Variants of a minibinder against a Bacillota 23S rRNA methyltransferase

The surface that the binder covers on this 23S rRNA methyltransferase combines a hydrophobic patch on the strands with loops bearing aspartates and accessible backbone groups, bordered by helices. The binder, 63 residues long, lays two helices across it. All structures and binding effects here come from computation rather than measurement.

Target sequence: MAKTAGHQGILAKVASKDYYSVEDILKTARDLDEDPFILILNELTDPQNLGSIIRTADGMGAHGIIIPKNRACGITPTVAKISSGAVEYVKVARVTNIARTIDELKKEGLWIIGADAEGKNYFEVDLTGSIALVIGGEDKGLGKLVKQKCDILVRIPLRGRITSLNAAVAASILGYDILRQRITSHGQTI

Starting binder: MMTLAELKRYIKRLMKEYRRLKAKVERLGEGKVPEAERRRKEELLAEIAILRPEKKRRVAAAQ

A model of the two together, with the target as the first chain:
Amino acid sequence: MAKTAGHQGILAKVASKDYYSVEDILKTARDLDEDPFILILNELTDPQNLGSIIRTADGMGAHGIIIPKNRACGITPTVAKISSGAVEYVKVARVTNIARTIDELKKEGLWIIGADAEGKNYFEVDLTGSIALVIGGEDKGLGKLVKQKCDILVRIPLRGRITSLNAAVAASILGYDILRQRITSHGQTI
Amino acid sequence: MMTLAELKRYIKRLMKEYRRLKAKVERLGEGKVPEAERRRKEELLAEIAILRPEKKRRVAAAQ
């Protein structure tokens, strides 16, 4: 982000491009004539997880990522490096209140899917159409209010002794199943 | 049969009703919501699950 004094104009331009609005993300979907596919990362704090999810969001064709302003990792040079440059292609919006943003997305017609251990097996749930996938933070998961705002909760079944997956891993598994369902609902195998 | 526009509006109406009932159940607790409303909530969810893939298929066919 910050450089020598001679890069002040570049830093301002990068800062402007580092964050978008939720409307910018929705416009991206409209411009592509696609149902919105949005990731919401509630209180994700680890730069490794954020960078990995940004990179994976590019791969799965997500239209953008929403993060909260507080208690969350933002876009930093470290995150940009971890993303392998995907920050140039994936829009990231920062919002003050995730629960309020979920309410706004509902008004836009999105179905809100939360990743939670108490959810239905992800492969049993219809994930087509306009979707926001909510991934909980490393410490508290979704949190009570955000969990209540989700229309459906899904889980990744775990057969071993560990009771949770890394947030970036969970986002990848669920996000790529969303992509898989989008491809197959169009009558195409790939 | 519904037009695509009518189907979109119908699904949006079902989703709104589902969310209202879901919020009521969460606010009051399962046992304090009449069985008819609890059953209606589950019926709405099932119908939405049928209709959203159908809408997606019709949108794809229209393009």

Mutations are always in the binder. Each variant is made from and compared with the template, meaning the best design so far, which is initially the starting binder.

1. In helix 1, K22 hydrogen-bonds to the backbone of target Q148 and C150 and rests on D151. In helix 2, K56 lies against target S185 and H186, near the like-charged R182. Does K22E/K56E strengthen the binder's hold on the target? No, predicted binding gets weaker. The variant cannot be placed reliably, so its contacts are unknown. Glutamate at 22 cannot donate lysine's hydrogen bonds and may repel target D151, but either charge reversal could be responsible.

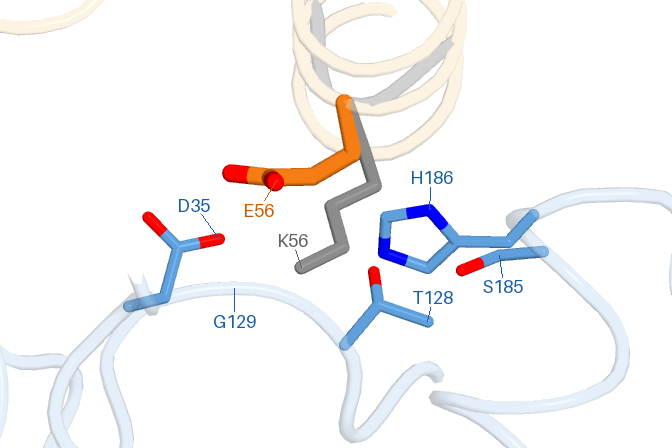
K56E is overlaid on the template's pose near target T128, S185 and H186, with the old side chain gray, the new one orange and target residues blue. Here and below, any dashes link polar atoms that lie close in one sampled model; the text follows the consensus of the predictions, so the two can differ.

2. Binder E26 only grazes target Q148, while binder K56 meets target S185 and H186 close to R182. Does E26N/K56T reduce affinity for the target? No, it raises predicted affinity greatly, and this variant becomes the template. N26 rests on target Q148 and hydrogen-bonds to its backbone, T56 makes only light contact, and binder Y18 gains packing against target D151. The new hydrogen bond and relief of charge repulsion may both help, though their shares cannot be separated.

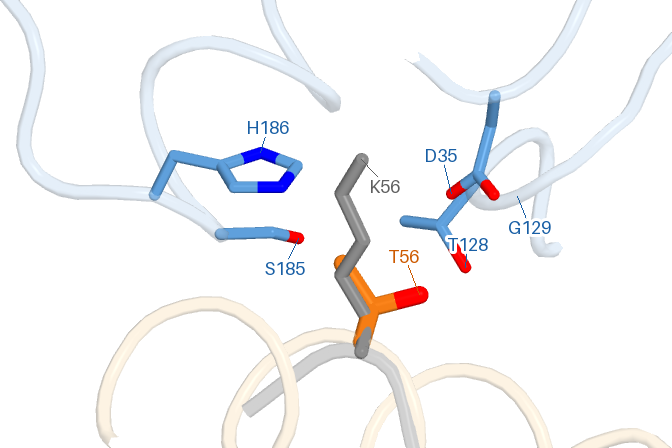
K56T is shown with target T128, G129, S185 and H186.

3. M15, in helix 1, lies against target W111. Is M15I worth synthesizing if the goal is tighter binding? Yes, likely so: it is predicted to bind better and is carried forward. I15 still meets W111, and this target ring gains contact with binder L45 while losing it with binder R19. The stiffer, branched isoleucine may encourage a better fit around the tryptophan.

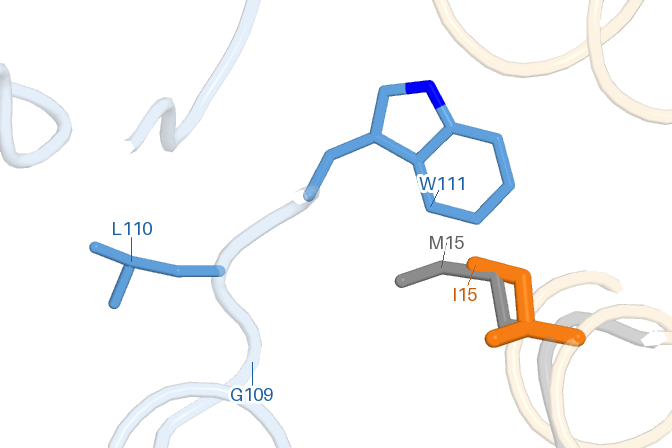
M15I is shown beside target G109, L110 and W111.

4. In helix 2, R52 leans on target W111, forms a salt bridge with D126 and hydrogen-bonds to the T128 backbone. Its neighbor P53 sits against target D126. Does R52V/P53R leave the target more firmly bound than the template does? No, far less firmly in the prediction. V52 hardly reaches the target, binder I48 loses target W111, and binder T56 loses the packing and hydrogen bond it makes with target T128 in this template. New salt bridges, from R53 to target D126 and binder K55 to target D35, apparently cannot compensate.

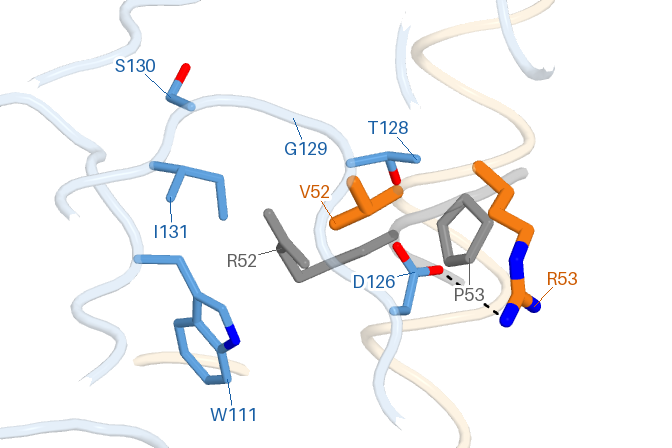
R52V/P53R is shown with target W111, D126, T128 and G129.

5. Does P53N alone, replacing the proline that rests on target D126, strengthen the hold? No, computed binding gets much weaker. N53 only brushes the target, binder R52 loses its salt bridge to D126, and binder T56 no longer nestles against target T128. Proline's rigid ring may shape helix 2 so that these neighbors reach their partners.

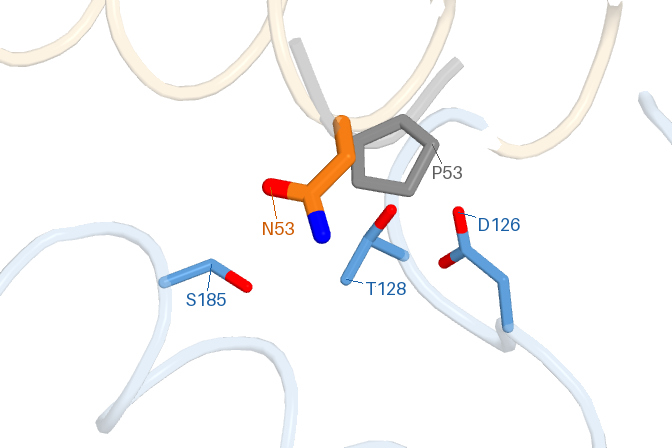
P53N is shown near target D126, T128 and S185.

6. Binder K22 bonds to the target backbone at Q148 and C150, and binder R52 engages target W111, D126 and T128. Does K22S/R52K reduce affinity? Yes, it is predicted to. The binder shifts, with S22 bonding to the backbone of target C150 and D151 and binder N26 switching backbone partners. K52 merely skims target W111, which also loses binder I15 and L45. Positive charge alone may not replace arginine's broad, hydrogen-bonding head, although the short serine could also drive the shift.

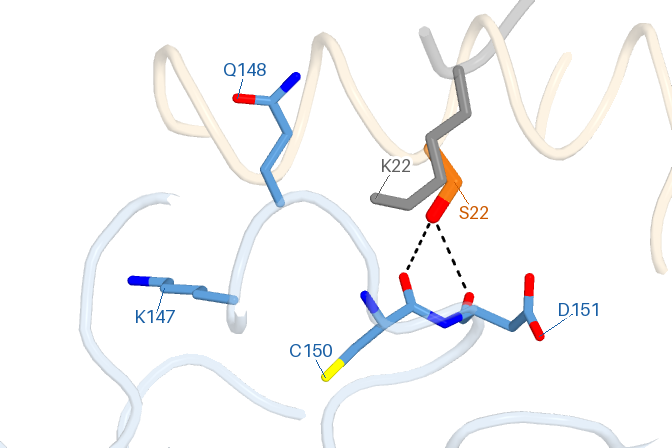
K22S is shown with target K147, Q148, C150 and D151.

7. R19, in helix 1, forms a salt bridge with target D151, hydrogen-bonds to the L110 backbone and touches the like-charged K106. L45, in helix 2, covers target W111 and I152. Is R19E/L45F worth making for tighter binding? No, it is expected to bind far worse. No dependable bound arrangement emerges. Glutamate plausibly turns attraction to target D151 into repulsion, and the larger phenylalanine may add crowding.

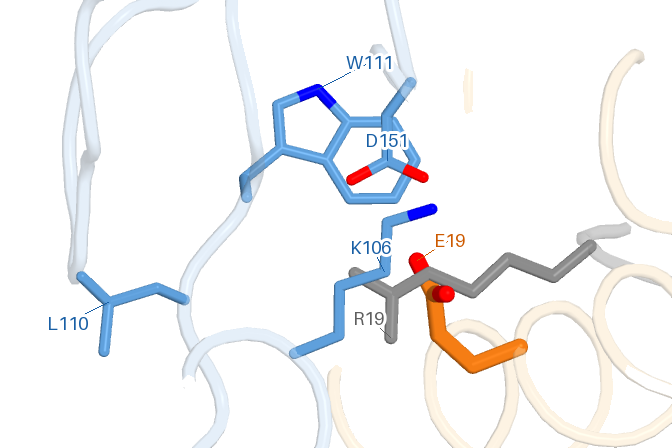
R19E is shown with target K106, L110, W111 and D151.

8. Binder N26 touches target Q148 and bonds to its backbone, whereas R57 in helix 2 has no lasting target contact. Would N26T/R57F leave the target held more firmly? No, the modelled hold is far weaker, and the binder's placement becomes uncertain. Threonine may be too short to keep asparagine's hydrogen bond, while the contacts say nothing about the effect of R57F.

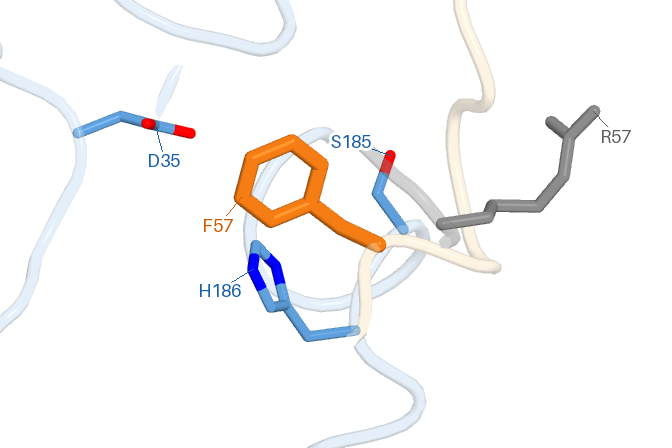
R57F is overlaid on the template's pose near target D35, S185 and H186.

9. Binder L45 sits on the target strand residues W111 and I152. Does L45W strengthen the binder's grip? No, predicted binding gets much weaker. W45 keeps both partners and also reaches target K120, but binder Y18 loses its packing against target D151. The bulky ring may disturb how the helices sit, though the contacts hardly explain so large a loss.

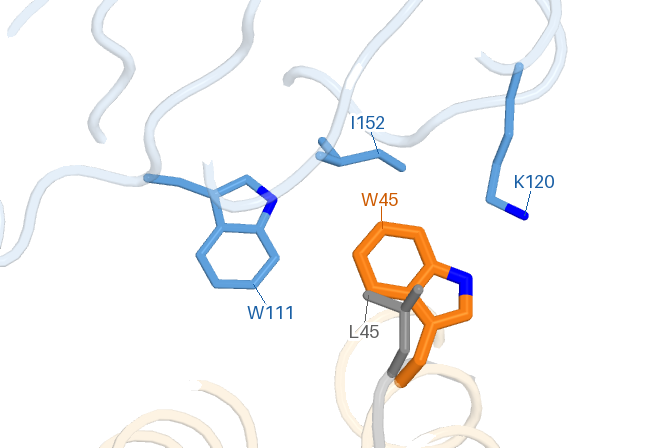
L45W is shown with target W111, K120 and I152.

10. Binder R19 links target D151 and the L110 backbone, and I48 in helix 2 presses on target W111. Does R19N/I48L lower affinity? Yes, computed affinity falls sharply, and no trustworthy picture of the complex results. Short, neutral asparagine cannot form the salt bridge, which is a likely cause, but the altered branching at 48 may matter too.

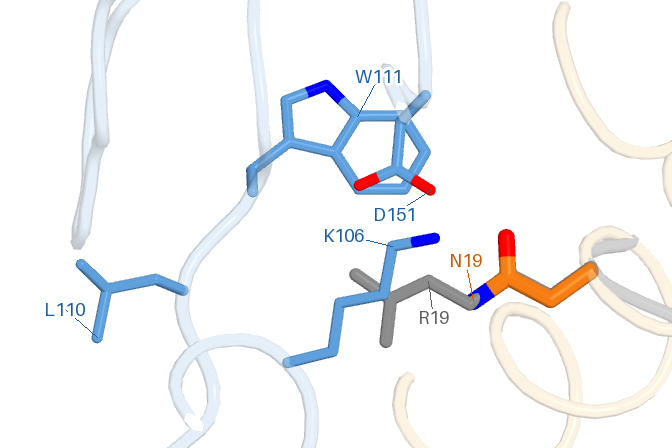
R19N is overlaid on the template's pose beside target K106, L110, W111 and D151.

11. Binder I48 and P53 rest on target W111 and D126, respectively. Is I48Y/P53R worth synthesizing for a tighter complex? No, it is predicted to bind far worse. Y48 still meets W111, but R53 scarcely reaches D126. Binder R52 loses its salt bridge, and binder T56 loses its hold on target T128. The resemblance to P53N suggests that removing proline contributes, without clearing the tyrosine.

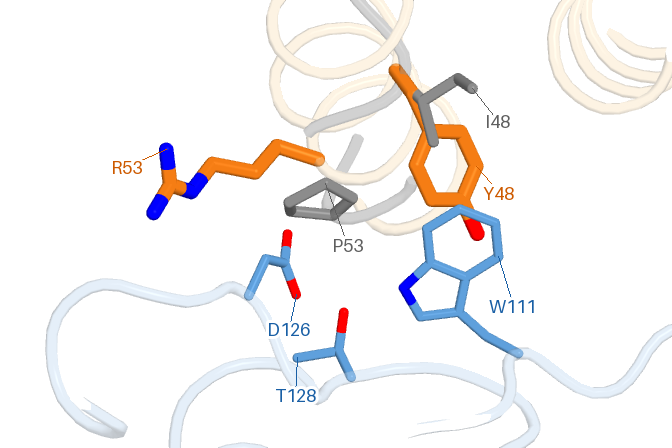
I48Y/P53R is shown with target W111, D126 and T128.

12. Binder K22 bonds to the backbone of target Q148 and C150 and lies along D151, while A49 in helix 2 just brushes target D126. Does K22L/A49Q leave the target more firmly bound? Yes, more firmly by prediction, and both mutations enter the template. L22 keeps the packing on D151 without the hydrogen bonds, and Q49 lightly touches target W111, V125, D126 and I152. Lysine's bonds may not have repaid the cost of shedding water from its charge, or glutamine may fill a gap.

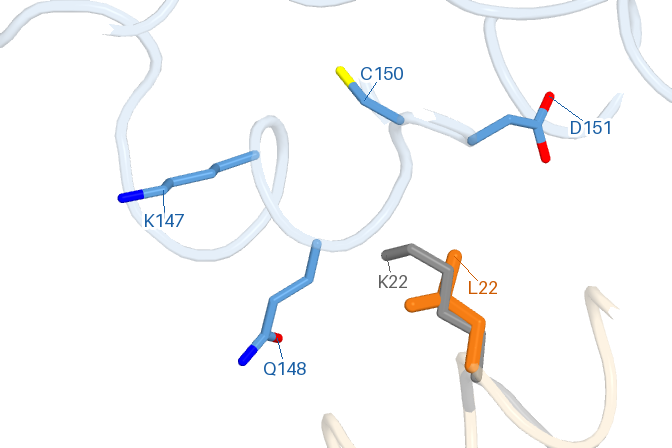
K22L is shown with target K147, Q148, C150 and D151.

13. Binder R19 and L22 both meet target D151, through a salt bridge and packing, respectively. Does R19Y/L22V strengthen the hold? No, modelled binding gets far weaker. The binder's position is too uncertain to assign contacts. Tyrosine lacks the charge that suits an aspartate and valine has less reach than leucine, so either could contribute.

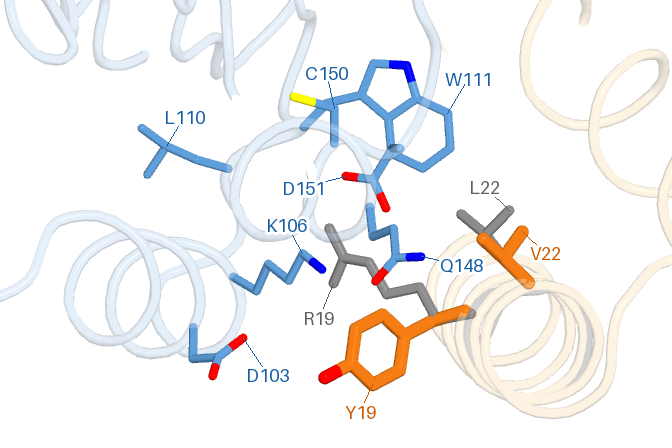
R19Y/L22V is overlaid on the template's pose near target K106, L110, W111 and D151.

14. Binder I15 touches target W111, and binder R19 engages target K106, L110 and D151. Does I15V/R19Y reduce affinity? Yes, predicted affinity drops steeply, again without a reliable placement. Sharing R19Y with the previous variant points toward the lost arginine, although the smaller valine may also cover the target tryptophan less well.

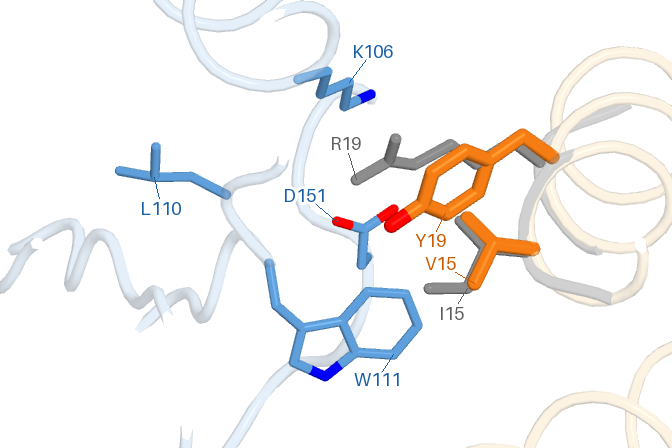
I15V/R19Y is overlaid on the template's pose near target K106, L110, W111 and D151.

15. Binder Q49 makes only glancing contacts, while binder R52 lies on target W111, pairs with D126 and bonds to the T128 backbone. Is Q49M/R52I worth making to tighten binding? No, it is expected to bind much worse. M49 settles against target V125 and D126, but I52 only grazes D126 and T128. The added nonpolar contact seems a poor exchange for arginine's polar interactions with this loop.

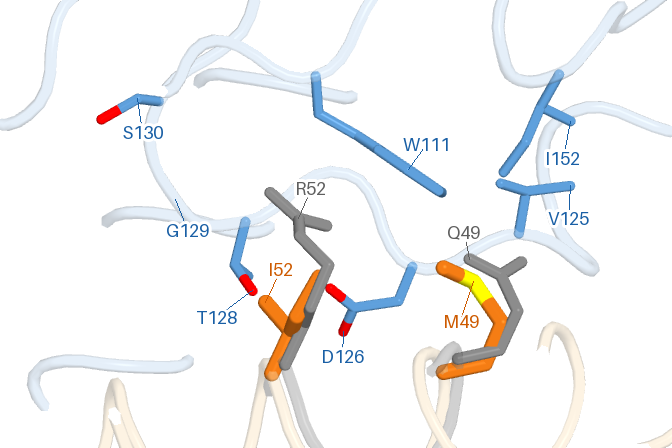
Q49M/R52I is shown with target W111, V125, D126 and T128.

16. Binder L22 rests against target D151, and binder P53 against target D126. Would L22I/P53H hold the target more firmly than the template does? No, less firmly, according to the prediction. I22 preserves its contact, whereas H53 hardly meets D126. Loss of proline is the likelier cause, given P53N, though isoleucine's effect is not isolated.

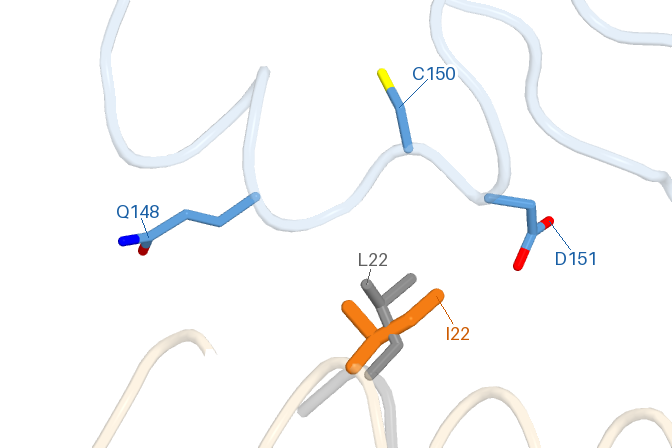
L22I is shown with target Q148, C150 and D151.

The best design overall is variant 12, which carries M15I/K22L/E26N/A49Q/K56T. It is predicted to bind far better than the start, and its interface is modelled with confidence.

Final binder: MMTLAELKRYIKRLIKEYRRLLAKVNRLGEGKVPEAERRRKEELLAEIQILRPEKTRRVAAAQ

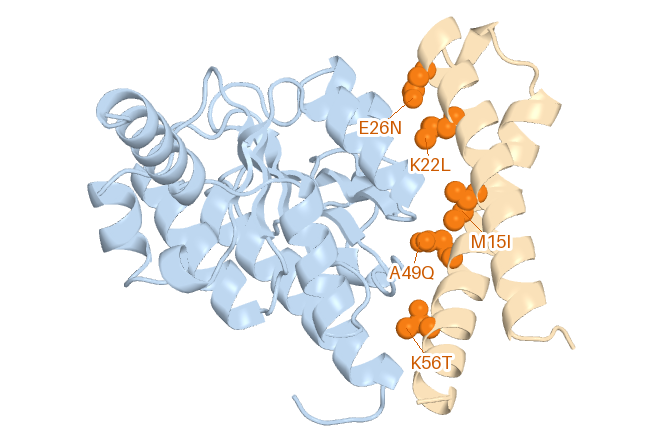
The whole final complex is shown with the target pale blue, the binder pale orange and side chains that differ from the start as orange spheres.

The predictions favor a binder that surrounds target W111 with I15, Y18, L45 and I48. Isoleucine is preferred to methionine at 15, and leucine strongly to tryptophan at 45. Around this core they favor two arginines that each join an aspartate to nearby backbone: R19 for target D151 and L110, and R52 for target D126 and T128. Every replacement of either fares worse, though always alongside another mutation. Binder position 53 favors proline, a preference supported by a single mutation.

At the edges, the favored binder has asparagine at 26 for the target Q148 backbone, together with small, neutral threonine at 56 beside target T128. It also has leucine at 22 against target D151, together with glutamine at 49. Each of these gains belongs to the pair. The predictions argue against reversing the charges at 22 and 56 together, giving up the arginines or the proline, and adding bulk at 45 merely to touch more of the target.